A nanobody against a RovC-like DNA binding domain

Our starting design is a 126-residue nanobody that sits against a mostly helical patch of its target, the T6SS transcription factor RovC-like DNA binding domain-containing protein.

Target sequence: MKPKVQDEVPWSDRVTAYDNEHFTVYMRLLDASADDASEDEMAQLVLGIDPVREPERARMAVRSHLGRANWMVTTGYKELFAR

Starting nanobody: QVQLVESGGGLVQPGGSLRLSCAASGFNPEKYALLIMGWFRQAPGQGLEAVAAIFTIPGSKYYADSVKGRFTISRDNSKNTLYLQMNSLRAEDTAVYYCAAVLEDKDVPGVFSSYWGQGTLVTVSS

Here is the predicted structure of the unmutated complex.
């Protein structure tokens, strides 16, 4: 099941419902980034956004979701360990 | 009942190595998916610090900057065991180390439960 991807992640200093639903998307983006995937490759393969047809949307979504994914693995994920 | 049991702590000289283990048991895989396992540590008088985590899908691993390159997290799925290989240990690595896990309810996506071990003490001293 693939959750719907927004153009920009809803930002918060707390973990959101969107974050919970997109946890796997964040992990796949981080994995692709570590493998030196391009923004276009990440947009198409992870987010399902065609970077030729929608270049601005692809760029915005990848950068927004990568930024949030980095926050998740350094900060946000700790909320998931709270009781 | 989910249980996490750490082992492998002890006294080691600076520059030495230790391998921590965390045996996990008692979760119902039909009802819960294991999302994250990790190691946290707490030095005396300090708050909890996340040391390393492994995210089970797609198997991503993340480390605190203070341990990157020295510590390796790994998981043995067949034994349901999490490991932390700690090399090039320093005095500032002295802490109680906790294993922890996050499970997701398969029937209610986005609802997480966390479980913690009792901790194992690592002392790095001459």
């Amino acid at each position: 099941m693939k959750p719907k991807v927004q153009d920009e992640v809803p930002w918060s200093d707390r973990v959101t419902a969107y974050d919970n639903e997109h946890f796997t998307v964040y992990m796949r983006l981080l994995d692709a980034s570590a493998d030196d995937a391009s923004e276009d490759e990440m947009a198409q393969l992870v987010l399902g956004i065609d970077p030729v047809r929608e270049p601005e949307r692809a760029r915005m979504a990848v950068r927004s979701h990568l930024g949030r994914a980095n926050w998740m693995v350094t900060t946000g994920y700790k909320e998931l360990f709270a009781r | 009942q989910v249980q996490l049991v750490e082992s492998g702590g002890g006294l080691v000289q600076p520059g030495g190595s230790l391998r921590l283990s965390c045996a996990a048991s008692g979760f119902n895989p039909e009802k819960y998916a294991l999302l994250i396992m990790g190691w946290f540590r707490q030095a005396p008088g300090q708050g909890l610090e996340a040391v390393a985590a492994i995210f089970t899908i797609p198997g991503s691993k993340y480390y605190a900057d203070s341990v990157k390159g020295r510590f390796t997290i790994s998981r043995d799925n067949s034994k349901n065991t999490l490991y932390l290989q700690m090399n090039s240990l320093r005095a500032e690595d002295t802490a109680v180390y906790y294993c922890a896990a996050v499970l997701e309810d398969k029937d209610v996506p986005g609802v997480f439960s966390s479980y913690w071990g009792q901790g194992t003490l690592v002392t790095v001293s001459s």

Every structure and binding effect here is computed rather than measured. Numbering runs sequentially along each chain, with no antibody scheme.

The binder surrounds target F81 with I36 of CDR1, framework residues F40 and W116, and A100, V102 and S114 of CDR3. From CDR2, F55 lies across target F23, M27, V73 and Y77. Each step mutates the best design so far, which we call the parent.

Would I36W in CDR1, together with F112H in CDR3, compromise the binder's hold? Yes, severely, by prediction. In the parent, I36 touches target F23 and F81, while F112 meets target N20 and L80. The variant cannot be placed reliably. Tryptophan may be too bulky, or histidine too polar, but we cannot separate the two.

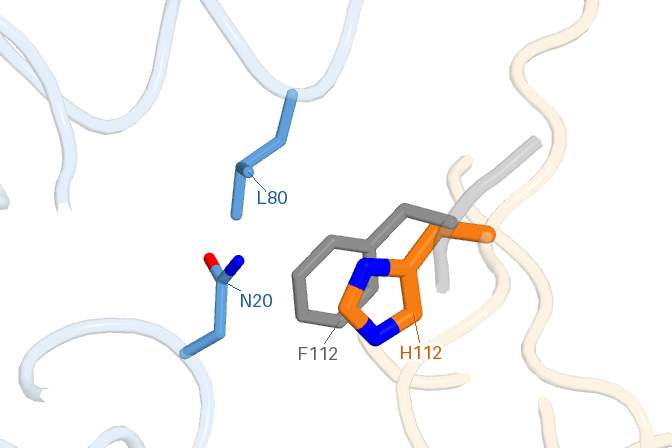
F112H laid onto the parent's pose near target N20 and L80, with the old side chain gray, the new one orange and target residues blue. Dashes in these pictures mark polar contacts in a single prediction; the discussion ignores those that don't recur across predictions.

Briefly, what do S60K in CDR2 and G110L in CDR3 mean for binding? Little predicted change. S60 grazes target M27 and D31, whereas lysine finds no lasting partner. G110 skims target N20, and leucine reaches target E21. These look like peripheral positions, and we keep the parent.

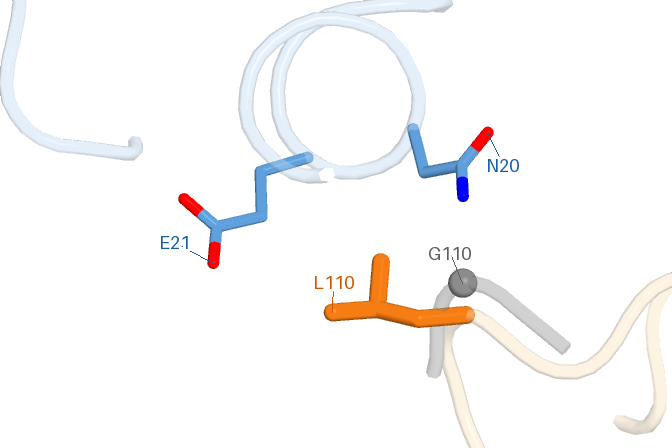
G110L beside target N20 and E21.

What is the net effect of V102F in CDR3? Essentially none on computed binding. Either side chain meets target L80 and F81. Binder I57, P58 and Y62 gain contacts with target M27, L30 and T74, respectively. Meanwhile, binder F112 leaves L80, and binder S114 and W116 lose their hydrogen bonds to the F81 backbone. Gains and losses may cancel, and valine stays.

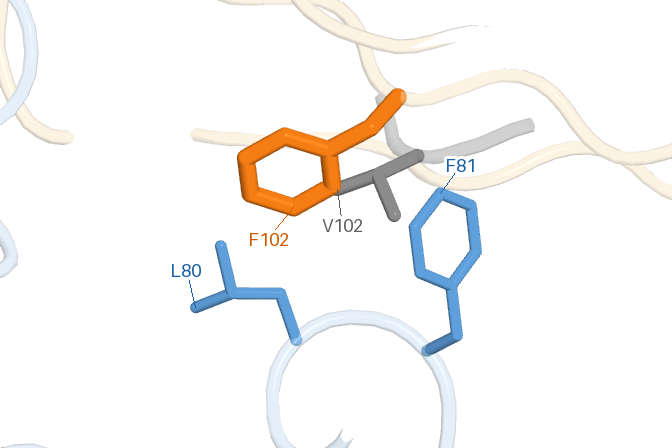
V102F beside target L80 and F81.

What is K61T in CDR2 likely to do? It is predicted to enhance binding greatly, and this variant becomes the parent. Neither residue keeps in touch with the target, though binder I57, P58 and Y62 now reach target M27, L30 and T74, respectively. Threonine may settle the local backbone, since its branched side chain suits extended strands. Yet the same contacts appear with V102F, so they alone do not explain the gain.

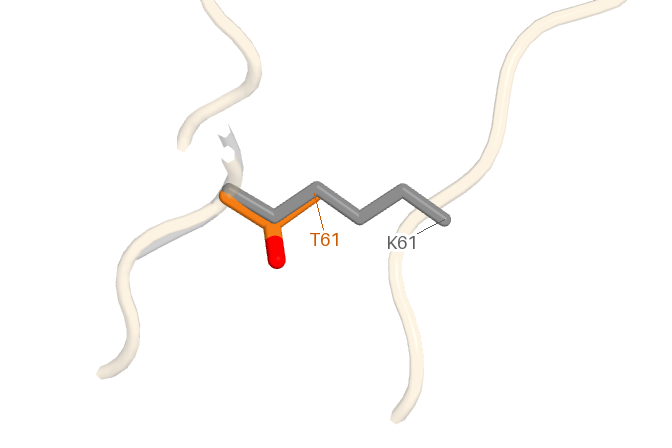
K61T, with the old binder laid onto the new pose.

Would we regret ordering E104H in CDR3? Probably, since modelled binding gets far worse. Glutamate only brushes target N20 and T24, and histidine holds no stable contact. Binder I57 also loses target M27, and binder Y62 loses target T74. Perhaps glutamate supports the shape of the loop, as its direct contacts seem too slight to explain the drop.

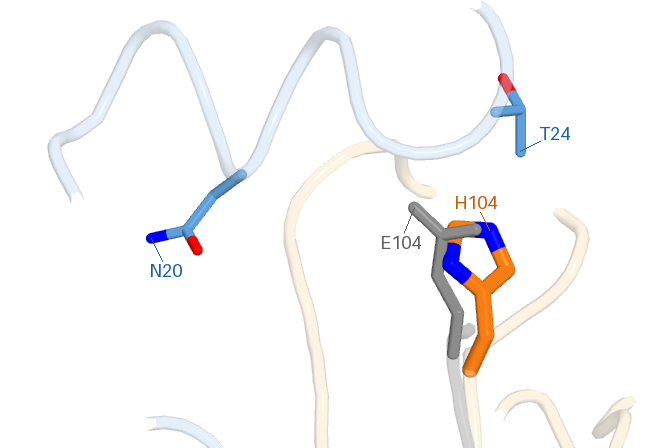
E104H near target N20 and T24.

Does F55V in CDR2 help or hurt? It hurts predicted binding badly. The parent's ring spans target F23, M27, V73 and Y77, and with valine no dependable binding arrangement emerges. Valine is hydrophobic too, but probably too short to cover this broad, oily surface.

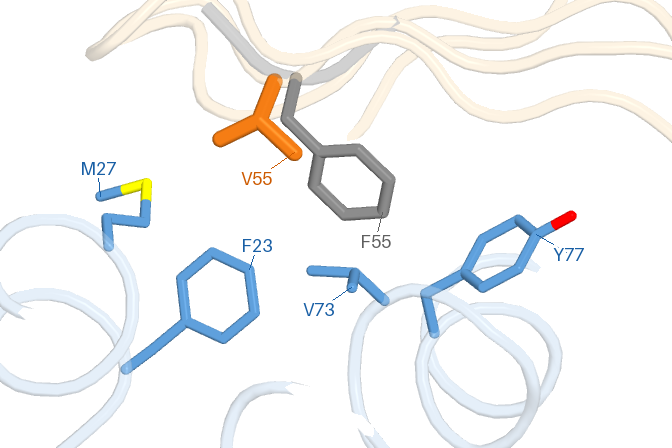
F55V with target F23, M27, V73 and Y77.

Would F55K loosen the binder's grip? Yes, the expected loss is large. Lysine is longer than valine, yet the model again fails to settle on a pose. A flexible chain with a charged tip is presumably a poor substitute for a flat ring among target F23, M27, V73 and Y77.

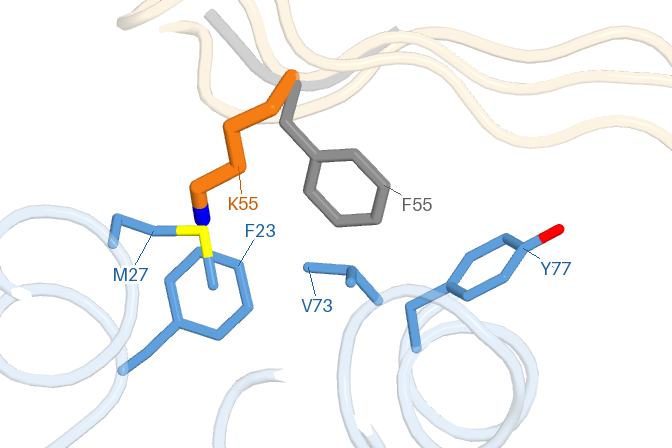
F55K laid onto the parent's pose, with target F23, M27, V73 and Y77.

In short, how does P58R in CDR2 affect binding? It sharply impairs it in the model. Proline rests against target M27, L30 and D31. Arginine keeps only D31, with which it forms a salt bridge. An exposed charge pair often earns little, and here it may not repay the cost of accommodating a long side chain.

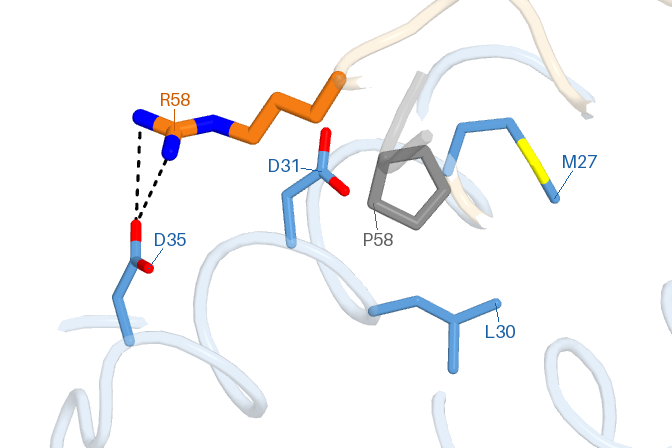
P58R with target M27, L30, D31 and D35.

Where does binding end up when the parent takes G38L in CDR1? At a large predicted loss. Glycine lies just within reach of target F81, while leucine presses against both F81 and target Y77. More contact need not mean a better fit, and leucine probably intrudes on space those rings need.

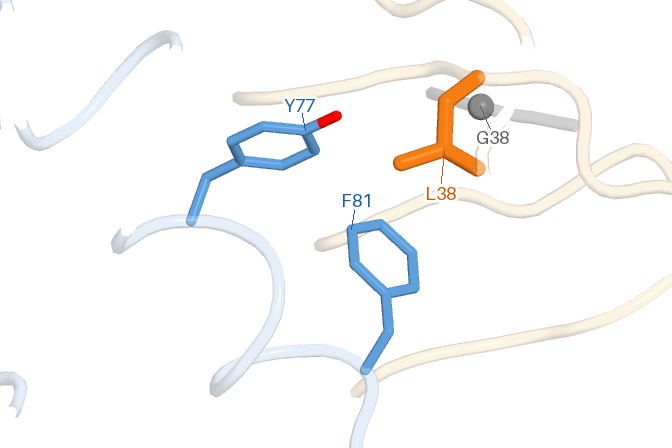
G38L beside target Y77 and F81.

What should we expect from A100G with F112L, both in CDR3? Weaker binding, according to the prediction. Alanine sits against target F81, which glycine scarcely reaches. Leucine retains target N20 and L80 but lacks the contact F112 now makes with target F23, and binder P58 slips off target L30. Both mutations remove hydrophobic surface, so either could be responsible.

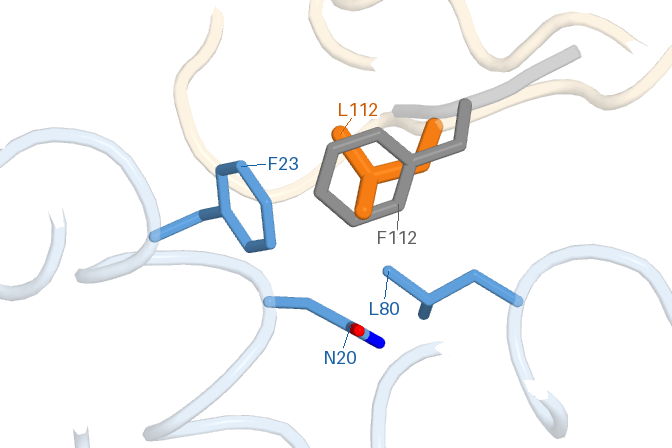
F112L with target N20, F23 and L80.

Is A100F an order we would regret? Probably, as computed binding falls steeply. Alanine's methyl group nestles against target F81, but the phenylalanine variant has no trustworthy placement. A second ring likely overfills the pocket. Taken with the previous step, this suggests alanine is a good size, although glycine is not tested alone.

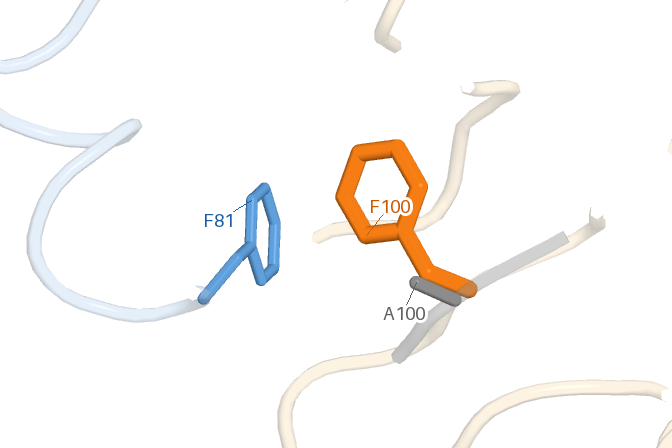
A100F beside target F81.

Is T56I in CDR2 a help or a hindrance? A help, with plainly better predicted binding, so it joins K61T in the parent. Neither threonine nor isoleucine engages the target steadily, leaving the result unexplained by contacts. Isoleucine might stabilize the loop that presents binder F55 and I57.

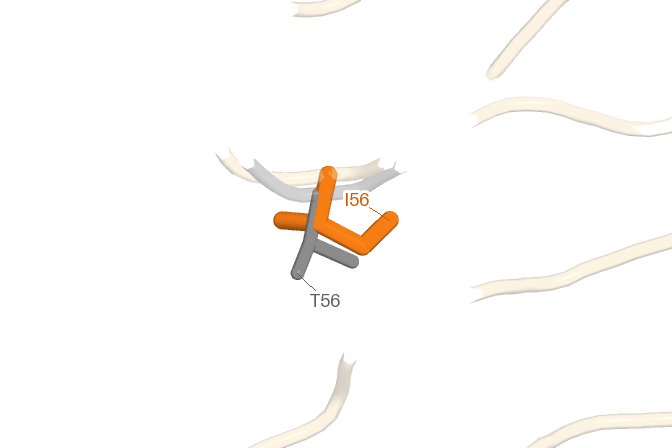
T56I in the binder's CDR2.

Would G38A in CDR1, with S114D in CDR3, weaken the hold? Unlikely; it is predicted to tighten, and both mutations carry forward. Alanine turns glycine's glancing touch on target F81 into a real contact, perhaps filling a gap too small for leucine. Aspartate preserves serine's contact with F81 and adds target A82, including a hydrogen bond to its backbone. Either could contribute, so the credit belongs to the pair.

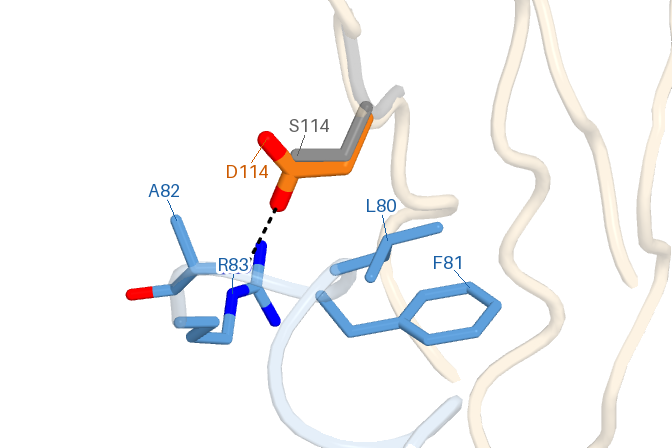
S114D with target L80, F81, A82 and R83.

Briefly, what about F55V combined with E104N? Predicted binding is greatly impaired. In the parent, F55 covers target F23, M27, V73 and Y77, and E104 lightly brushes target N20 and T24. The variant finds no convincing seat. Since F55V alone does similar damage in an earlier parent, we learn little about asparagine.

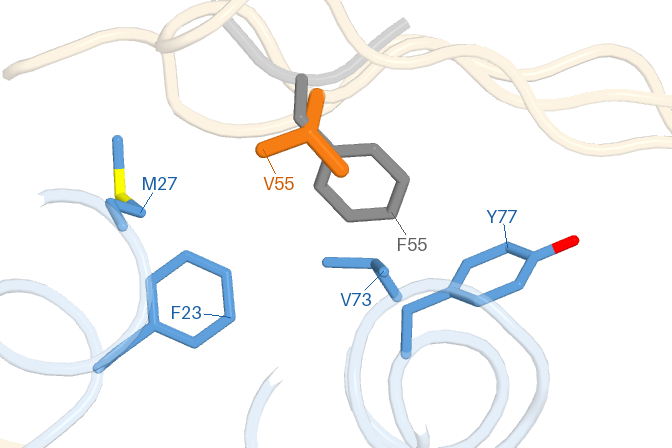
F55V among target F23, M27, V73 and Y77.

What is the net result of giving the parent F55I? A large loss in modelled binding. Isoleucine still reaches target M27, V73 and Y77, but misses target F23. With valine, lysine and isoleucine all faring poorly, we can infer that this site favors the breadth and flatness of an aromatic ring.

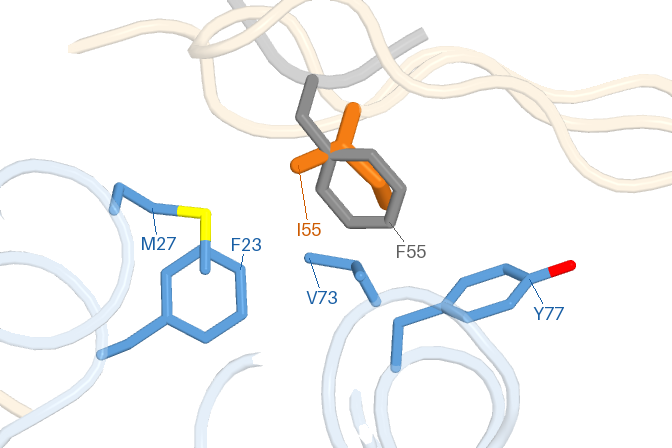
F55I with target F23, M27, V73 and Y77.

What is P58G likely to do to binding? Next to nothing, by prediction, so proline stays. Its contacts with target M27, L30 and D31 dwindle to a faint touch on M27 and D31. Binder I57 trades D31 for target T24, and binder F112 loses target F23. Proline's contacts thus seem dispensable, suggesting that arginine's trouble is its own bulk or charge.

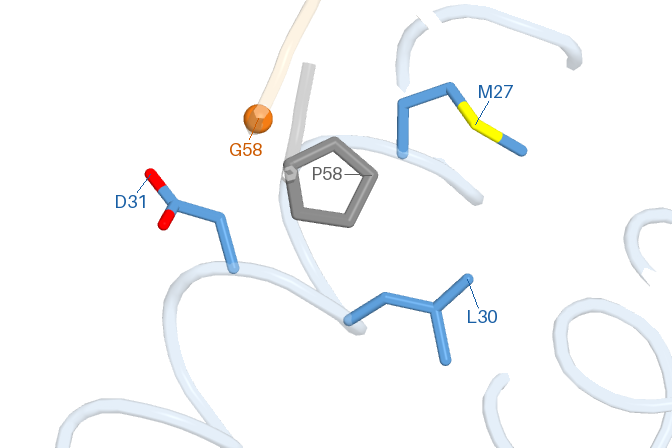
P58G with target M27, L30 and D31.

Would we be sorry to order I57Y in CDR2? Not really; expected binding is about the same, and the parent stands. Tyrosine keeps isoleucine's contacts with target M27 and D31, adds target R28 and forms a hydrogen bond to D31. However, binder I36 loses target Y77, and the new hydrogen bond may merely replace one with water.

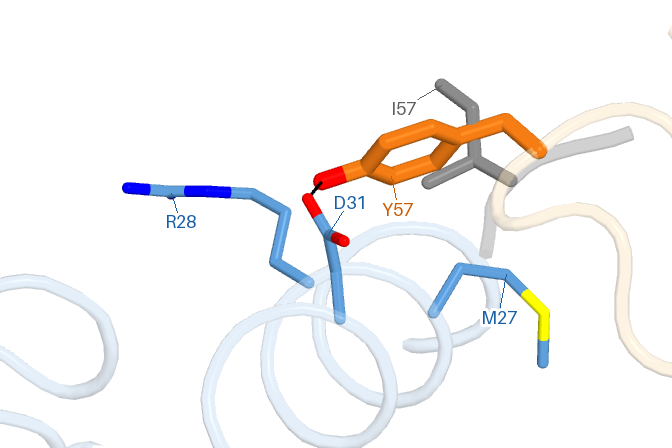
I57Y with target M27, R28 and D31.

Does L35V in CDR1 help or hurt? Neither, in the model, and leucine is retained. Both residues touch target F23, so a smaller hydrophobic side chain seems adequate. Binder F55 loses its own contact with F23 at no evident cost, which cautions us against blaming the F55I result on that contact alone.

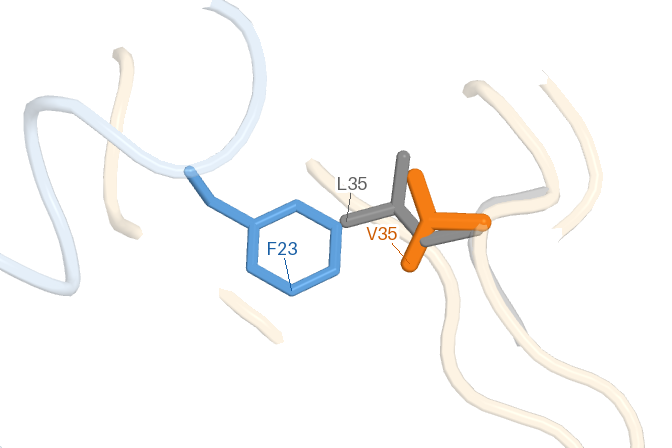
L35V beside target F23.

Would P58R compromise the hold of a parent that now includes T56I, G38A and S114D? Yes, the predicted loss is again large. Arginine gives up proline's contacts with target M27 and L30 while forming a salt bridge to target D31. Binder I57 loses D31, and binder F112 loses target F23. Glycine causes those two losses harmlessly, so the likelier problem is accommodating arginine itself.

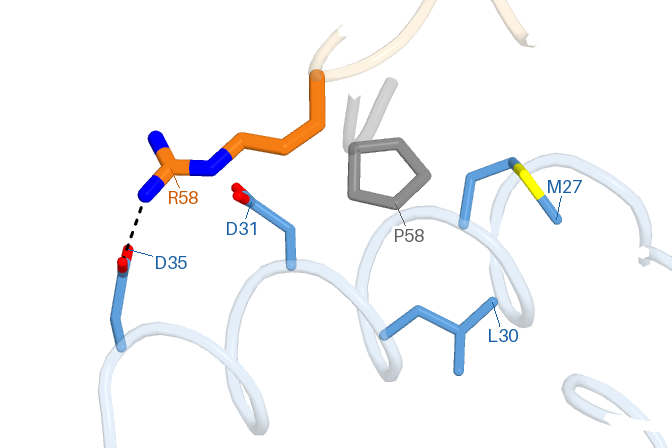
P58R near target M27, L30, D31 and D35.

The best design of the series carries G38A, T56I, K61T and S114D. It is predicted to bind far better than the start, with a confidently modelled interface.

Its sequence is: QVQLVESGGGLVQPGGSLRLSCAASGFNPEKYALLIMAWFRQAPGQGLEAVAAIFIIPGSTYYADSVKGRFTISRDNSKNTLYLQMNSLRAEDTAVYYCAAVLEDKDVPGVFSDYWGQGTLVTVSS

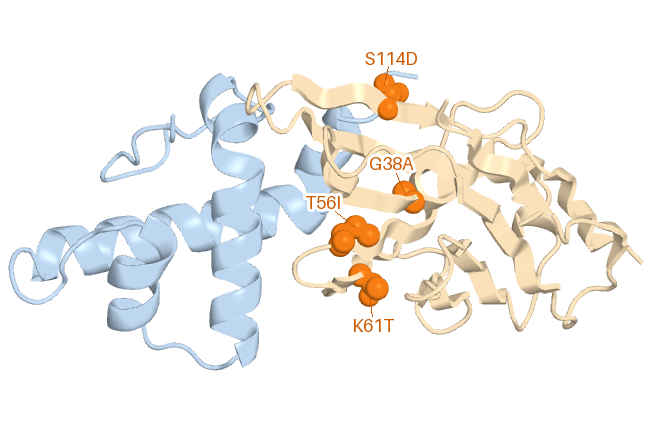
The whole final complex, with the target pale blue, the binder pale orange and side chains that differ from the start as orange spheres.

So what does this target want from a binder? The predictions favor a snug hydrophobic pocket for target F81, built from binder I36, F40, V102 and W116, with small alanines at 38 and 100. Binder D114, favored together with A38, adds a hydrogen bond to the backbone of target A82. They also favor phenylalanine at binder 55, over target F23, M27, V73 and Y77. Binder F112, against target N20, F23 and L80, looks worth keeping, though it is never changed alone. Binder I56, T61 and E104 are preferred despite little or no direct contact.

There is some latitude at binder 35, 57 and 102, and glycine is tolerated at 58. The predictions argue against bulky residues at binder 38 or 100, arginine at 58, histidine at 104 and loss of the ring at 55.